# Side-chain replacements in a minibinder against an SCP2 domain-containing protein

The target, an SCP2 domain-containing protein from Pseudomonadota (possibly one domain of it): MSLHPELAEHIEQAFPGRLAAPPQVAQDALTLILDNGVMLTVHYAAEDAYSLRWRTGLGPDAAEMGIDTAPTHPELATAPNHLHLDDGRVVPDPVTRVGANAAANLAALVEALLHDPLMKDKTA

The starting minibinder, 69 residues long: NNERKRILAAILRVLAQLRDEVMSILFALIREARRGGASPEINRAIQILYEIDDTLMQMINEVGKELRQ

The two are predicted to dock like this:
């Protein structure tokens, strides 16, 4: 049972008029295009296993950033979840909490991306 | 030049596609392990896929830097 259809419905209800296109639900992914040009790809397997990646624009040279729960950075304060910045640094995740409700985590991320796709205010 | 940027952009798209496939397989394995199907082989595959994903993200960042120059 995939979480992605329910997440798509939640985001449509929570952010009316802020999506540039209807959410695209595939078997293992959810794609959201925000009205500021951010393209967010969601892989959400469980409340503690997810990858939330976004491109900051639509051009071929747009930066790619993301939050994921891979246990590859155990030294970070928010491990396992962490944020990959556009310059390649990996920093503590300022948005999601492992184990929190998936819709709440995703909505928090969408809100942050609508304000600042590069997350400069949250990672300064 | 424009040709170099097209090649770098194409590489970036392939790397992103590979990463999407890795994530799909990885999360399927995690679900299987959690349903009670955990085994040393499945756990090792999960660890390897996490390491592959970290490498792919590093490559995406490096190609992206080159493209933006």
């Amino acid at each position: 049972m995939s979480l992605h259809p329910e997440l798509a419905e939640h985001i449509e209800q929570a952010f009316p008029g802020r999506l540039a296109a209807p959410p695209q639900v595939a078997q293992d992914a959810l794609t959201l295009i925000l009205d500021n040009g951010v393209m967010l790809t969601v892989h959400y397997a469980a409340e503690d296993a997810y990858s939330l990646r976004w491109r900051t624009g639509l051009g071929p040279d747009a930066a790619e950033m993301g939050i994921d729960t891979a246990p590859t950075h155990p030294e970070l304060a928010t491990a396992p979840n962490h944020l990959h910045l556009d310059d390649g640094r990996v920093v503590p995740d300022p948005v999601t909490r492992v184990g929190a409700n998936a819709a709440a985590n995703l909505a928090a991320l969408v809100e942050a991306l609508l304000h600042d796709p590069l997350m400069k205010d949250k990672t300064a | 030049n424009n040709e170099r940027k097209r090649i770098l952009a194409a590489i970036l798209r392939v790397l992103a596609q590979l990463r999407d496939e890795v994530m799909s397989i990885l999360f399927a394995l995690i679900r299987e392990a959690r349903r009670g199907g955990a085994s040393p082989e499945i756990n090792r595959a999960i660890q390897i896929l996490y390491e592959i994903d970290d490498t792919l993200m590093q490559m995406i960042n490096e190609v992206g830097k080159e493209l933006r120059q």

The site spanned target strands bearing His43, Ser51, Arg53, Glu64, Asp68 and His84, together with neighboring loops. In the binder's first helix, Arg19, Asp20 and Arg34 formed salt bridges, while Met23, Phe27 and Ile30 supplied nonpolar contacts. Its second helix ran from Tyr50, beside target Ala70 and Pro71, to Arg68, beside target Asp86.

All structures and binding outcomes here were computed and would need testing in the laboratory. Each variant was built on the best design so far, called the baseline, and its replacements were kept only if it came out ahead.

## 1. R19Y

R19Y came out far ahead of the starting design in the prediction and became the baseline. On the first helix, binder Arg19 had paired with target Asp68 but also pressed against the positively charged Arg53. Tyrosine still lay against Arg53 and added a hydrogen bond to target Ser51, while binder Asp20 and Met23 gained contacts. Relief of charge repulsion and a closer fit probably both helped.

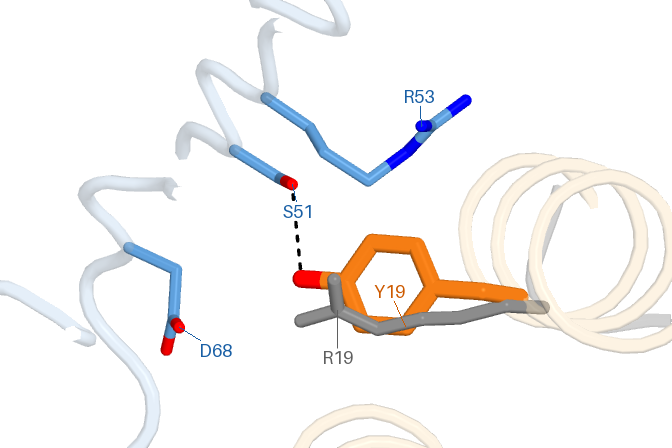
R19Y, with the old side chain gray, the new one orange, and target Ser51, Arg53 and Asp68 blue. These views use one predicted model apiece and draw its polar contacts as dashes; some don't hold up in repeat predictions, and the text doesn't count them.

## 2. R68E

R68E fell far behind in the prediction. Near the end of the second helix, binder Arg68 had rested on target Asp61 and Ala63 and hydrogen-bonded to the backbone of Asp86. Glutamate only grazed Asp61. It cannot donate that hydrogen bond, and its negative charge was probably unwelcome among these acidic loops.

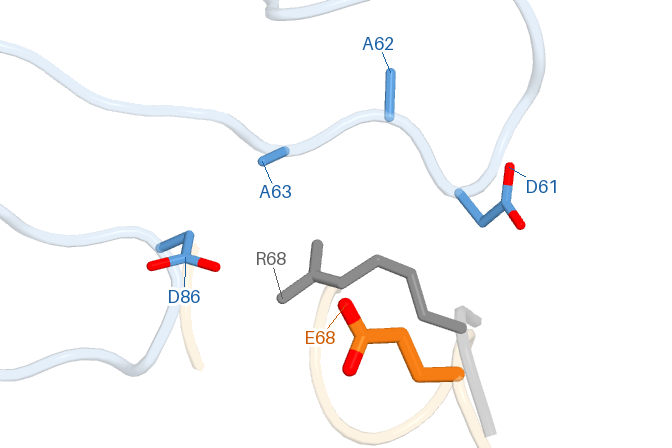
R68E beside target Asp61, Ala63 and Asp86.

## 3. Y19S, M23A and R31I

The prediction put Y19S, M23A and R31I far behind the baseline. Binder Ser19 hydrogen-bonded to target Arg53 but lacked the ring's packing, and neither it nor Ala23 reached target Ser51. Binder Ile31 settled on target Ala45, while binder Asp20 lost its salt bridge. Shrinking central side chains may have loosened the fit, although no replacement was isolated.

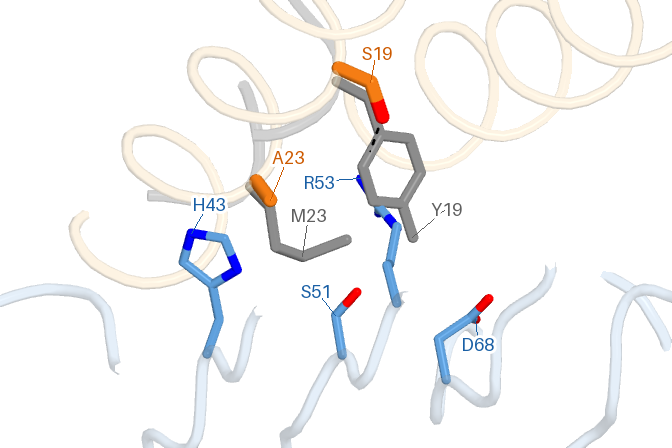
Y19S and M23A with target His43, Ser51 and Arg53.

## 4. Y19F and R34V

Together, Y19F and R34V came out far behind in the prediction. They removed the binder hydroxyl that had bonded to target Ser51 and the charge that had paired with target Asp48. The variant could not be placed reliably on the target, so its new contacts were unknown.

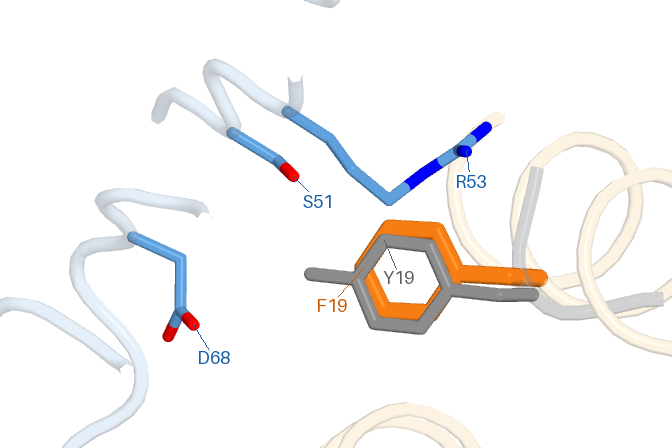
Y19F near target Ser51, Arg53 and Asp68.

## 5. A16R

A16R finished about level in the prediction and was not kept. Binder Ala16 had scarcely reached target Arg53. Arginine extended from the first helix to pack on target Arg55 and pair with Glu64, but brought positive charge close to both Arg53 and Arg55. Attraction and repulsion may have cancelled.

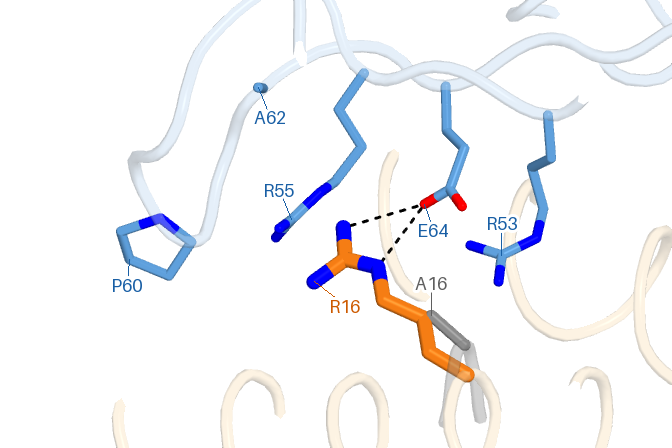
A16R among target Arg53, Arg55 and Glu64.

## 6. A9R, A16R and M23V

Combining A9R, A16R and M23V moved the design ahead in the prediction, and all three entered the baseline. Where binder Ala9 had made no lasting contact, Arg9 lay against target Pro60 and formed a salt bridge with Asp61. Binder Arg16 again paired with target Glu64, and binder Val23 preserved methionine's contacts with target His43 and Ser51. Since A16R alone had changed little, the new reach of Arg9 was a plausible but unproven explanation.

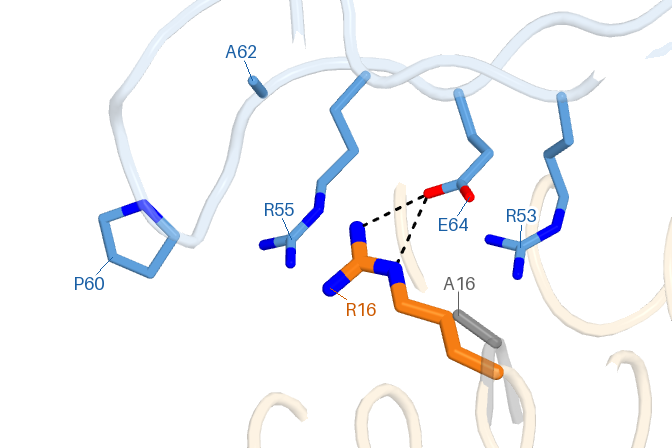
A16R with target Arg53, Arg55, Pro60 and Glu64.

## 7. R16T and E51H

R16T with E51H roughly tied the baseline in the prediction. Binder Thr16 gave up the salt bridge to target Glu64, but also escaped the nearby like charges. On the second helix, His51 packed against target Thr72, which glutamate had only brushed. The tie fitted the idea that binder Arg16 offered little net benefit.

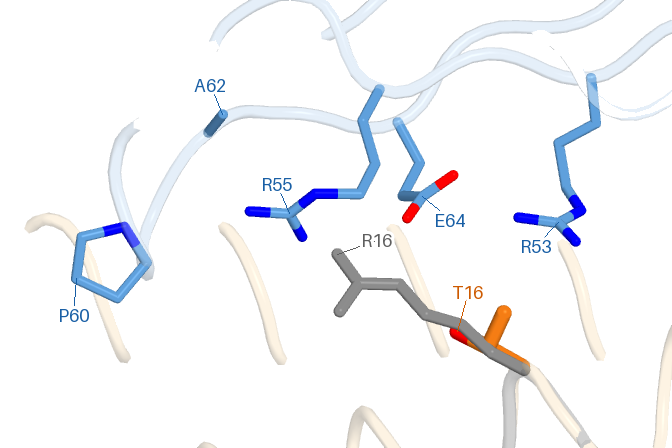
R16T beside target Arg53, Arg55 and Glu64.

## 8. R34I

R34I came out behind in the prediction. Binder Arg34, late in the first helix, had formed a salt bridge with target Asp48, whereas isoleucine found no consistent partner. Because this replacement stood alone, it suggested that the charge pair was useful.

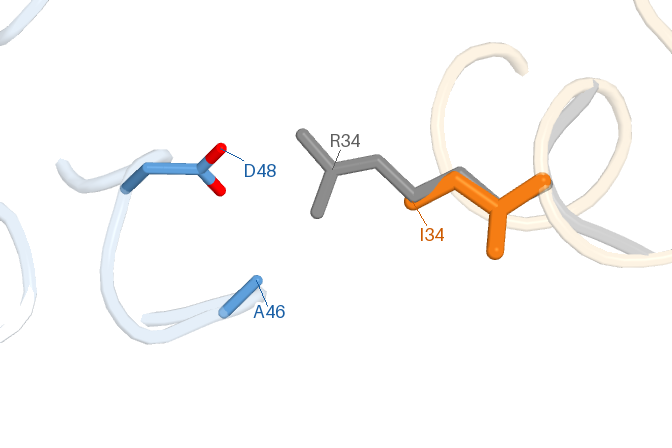
R34I near target Ala46 and Asp48.

## 9. R16N, F27L and M57Q

The variant carrying R16N, F27L and M57Q trailed far behind in the prediction. Binder Leu27 missed target Tyr50 and Ser51, which phenylalanine had covered. Binder Asn16 hydrogen-bonded to target Glu64, and binder Gln57 to target Arg53, Asp68 and His84, but binder Asp20 lost its salt bridge. The new hydrogen bonds apparently did not compensate for the losses.

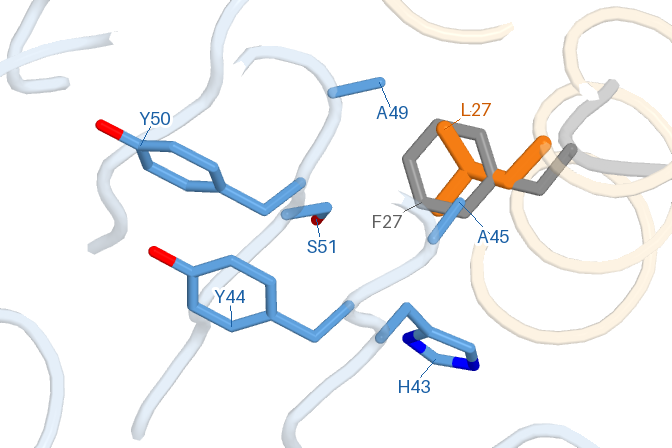
F27L against target His43, Ala45, Ala49, Tyr50 and Ser51.

## 10. Y50V and R68M

Y50V and R68M left the design far behind in the prediction. Binder Tyr50 had covered target Ala70 and Pro71, and binder Arg68 had bonded to the backbone of target Asp61. Valine is much shorter than tyrosine, and methionine lacks arginine's charge and donor groups. No dependable bound arrangement emerged, so the cause remained uncertain.

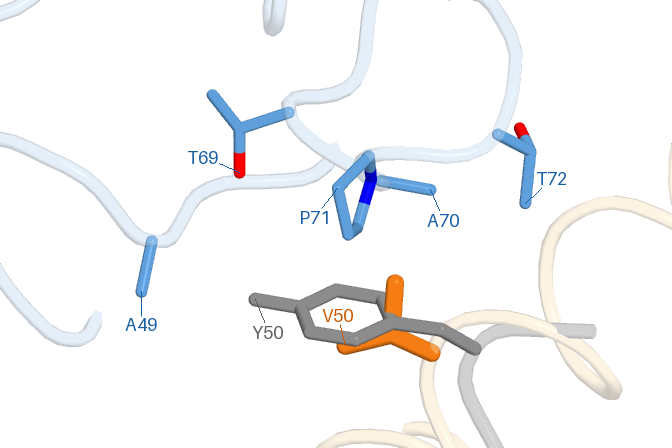
Y50V beside target Ala70, Pro71 and Thr72.

## 11. R9Q and Y50R

In the prediction, R9Q with Y50R landed far behind. Binder Gln9 stayed on target Pro60 but reduced the salt bridge with Asp61 to a hydrogen bond. Binder Arg50 still touched target Ala70 and Pro71. These modest changes did not fully explain the large drop, though a flexible, charged chain may suit that nonpolar patch less than a ring.

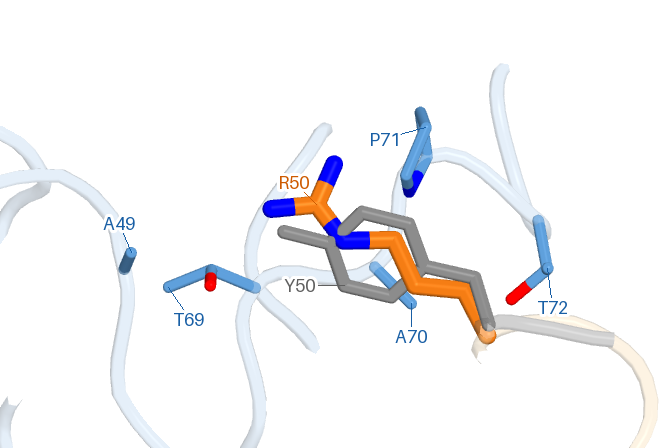
Y50R with target Ala70, Pro71 and Thr72.

## 12. V23T, F27D and D54Q

V23T, F27D and D54Q together came out far behind in the prediction. Binder Val23 and Phe27 had covered the strand surface around target His43 and Ser51, while binder Asp54 had bonded to target His73. The variant had no trustworthy placement. Burying a carboxylate is costly, which made F27D a reasonable suspect.

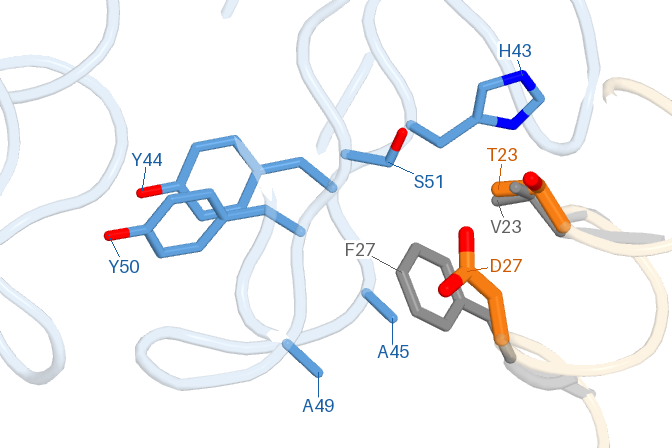
F27D and V23T, overlaid on the earlier design's pose, with target His43, Ala49 and Ser51.

## 13. D20L and Y50F

The prediction placed D20L with Y50F far behind. Binder Leu20 lost aspartate's salt bridge to target Arg53 and only skimmed Thr41 and His43. Binder Phe50 retained the packing on target Ala70 and Pro71. The contacts pointed toward position 20, but a role for the missing tyrosine hydroxyl could not be excluded.

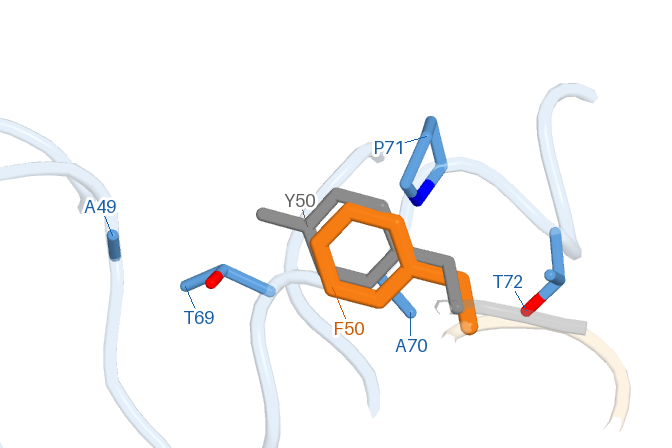
Y50F near target Ala70, Pro71 and Thr72.

## 14. V23I and K65R

V23I and K65R made little difference to the prediction. Binder Ile23 sat on target His43 and Ser51, as valine had. On the second helix, Arg65 kept lysine's hydrogen bond to the backbone of target Asp87 and added some packing there. Both replacements largely preserved the existing chemistry.

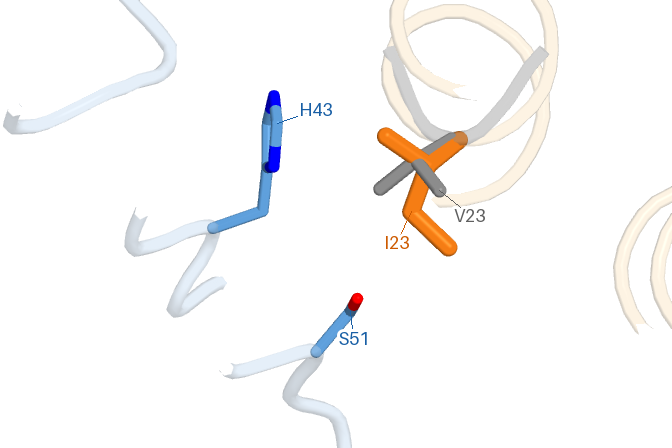
V23I against target His43 and Ser51.

## 15. R16W, Y19R and F27V

With R16W, Y19R and F27V, the design dropped far behind in the prediction. Binder Trp16 packed on target Arg55 and Glu64. Binder Arg19 paired with Glu64, but lost the bond to target Ser51 and again placed positive charge beside Arg53. Binder Val27 reached only target Asp28 and Ala45. Losing the rings at 19 and 27 probably outweighed the new contacts.

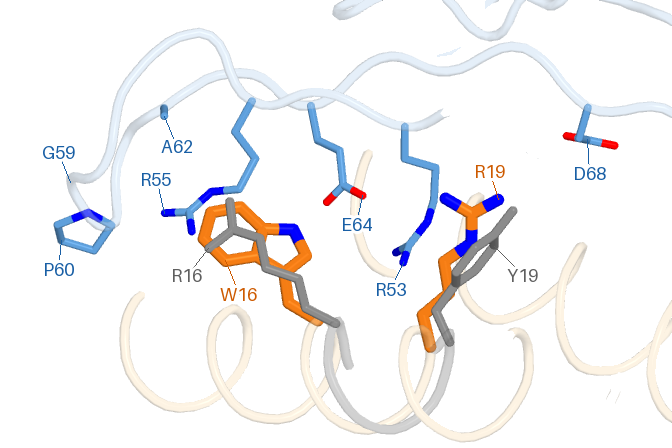
R16W and Y19R among target Arg53, Arg55, Glu64 and Asp68.

## 16. F27L, Y50K and R68A

F27L, Y50K and R68A finished behind in the prediction. The binder shifted, and its Lys50 paired with target Asp68 and hydrogen-bonded to His82 and His84. Binder Leu27 lost target Ala45, and binder Ala68 lost the backbone bond to target Asp61. The salt bridges from binder Arg9 and Arg34 also disappeared, so the local gains seemed to carry a cost elsewhere.

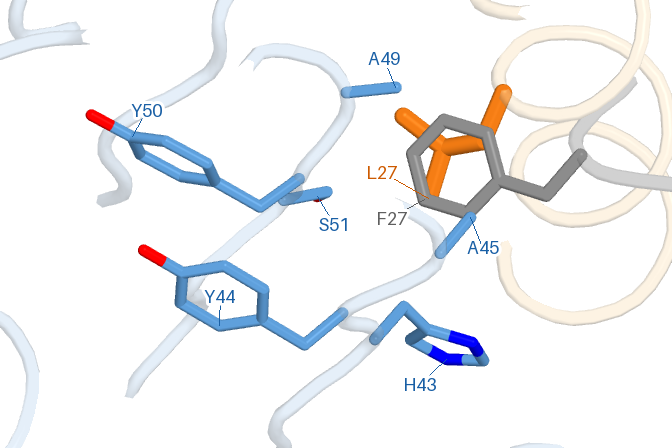
F27L with target His43, Ala45, Ala49, Tyr50 and Ser51.

## 17. D20S and M57Q

D20S with M57Q came out about even in the prediction. Binder Ser20 gave up the salt bridge to target Arg53. Binder Gln57 left target Glu64 and Met65, stayed on His84, and hydrogen-bonded to Arg53 and Asp68. Binder Asn61 also bonded to Arg53, so new partners for that arginine may have offset the loss.

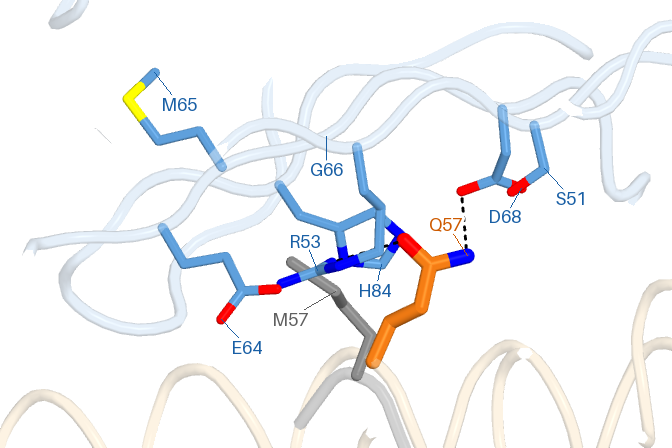
M57Q amid target Arg53, Glu64, Met65, Asp68 and His84.

## 18. D20E

D20E fell behind in the prediction. Binder Glu20 packed on and hydrogen-bonded to target His43 but no longer paired with Arg53. Binder Met57 and Ile60 also lost contact with target Glu64. With the charge unchanged, the extra length probably disturbed the geometry.

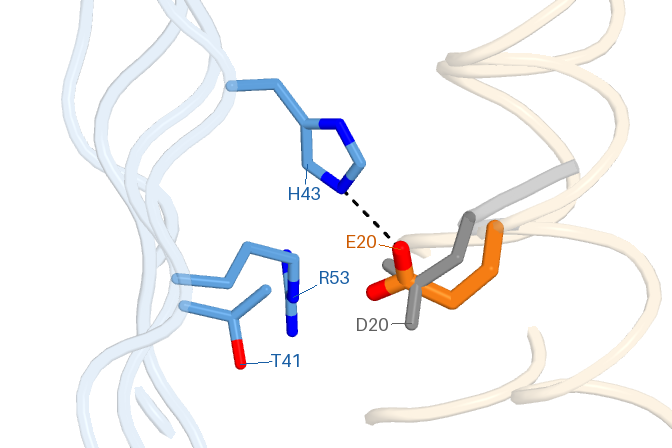
D20E beside target Thr41, His43 and Arg53.

## 19. D53M and N61Q

D53M and N61Q came out ahead in the prediction, and both were kept. On the second helix, Asp53 had lacked a stable partner, whereas Met53 packed against target Asp68 without bringing a like charge. Binder Gln61 gave up packing on target Gly88, kept the backbone hydrogen bond to Leu85 and added another to the backbone of Glu64. Either replacement, or both, could have supplied the gain.

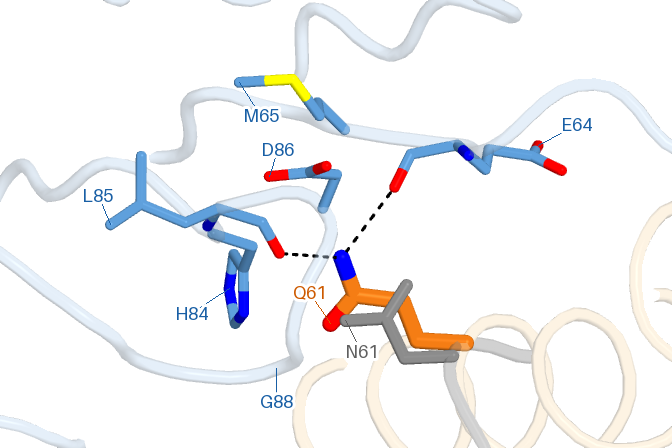
N61Q with target Glu64, Leu85 and Gly88.

## The resulting design

Variant 19 was the best overall and stood far ahead of the start in the prediction, with a confidently modelled interface. It carried A9R, A16R, R19Y, M23V, D53M and N61Q.

Its sequence: NNERKRILRAILRVLRQLYDEVVSILFALIREARRGGASPEINRAIQILYEIMDTLMQMIQEVGKELRQ

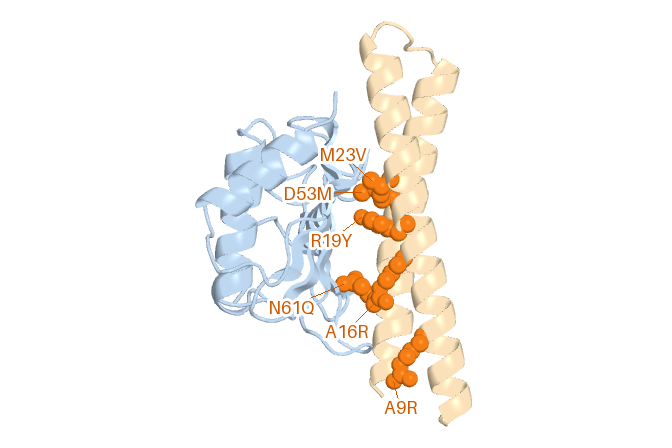
The final complex, with the target pale blue, the binder pale orange, and side chains that differ from the start as orange spheres.

## What the target wanted from a binder

On the binder's first helix, the predictions favored tyrosine at 19, a neutral ring able to lie on target Arg53 and bond to Ser51. Single replacements also supported aspartate over glutamate at binder position 20, and arginine at 34 facing target Asp48. Combined replacements suggested arginine at 9, a branched nonpolar residue at 23 and phenylalanine at 27. Position 16 appeared tolerant.

On the second helix, the predictions favored arginine over glutamate at 68, beside the target's acidic loops. Less directly, they favored tyrosine at 50 over target Ala70 and Pro71, and binder Met53 together with Gln61.

The changes to avoid were positive charge at binder position 19, negative charge at 68 and, probably, loss of the rings at 27 and 50. Giving up the salt bridge from binder Asp20 was tolerated only in a variant where target Arg53 gained other polar partners.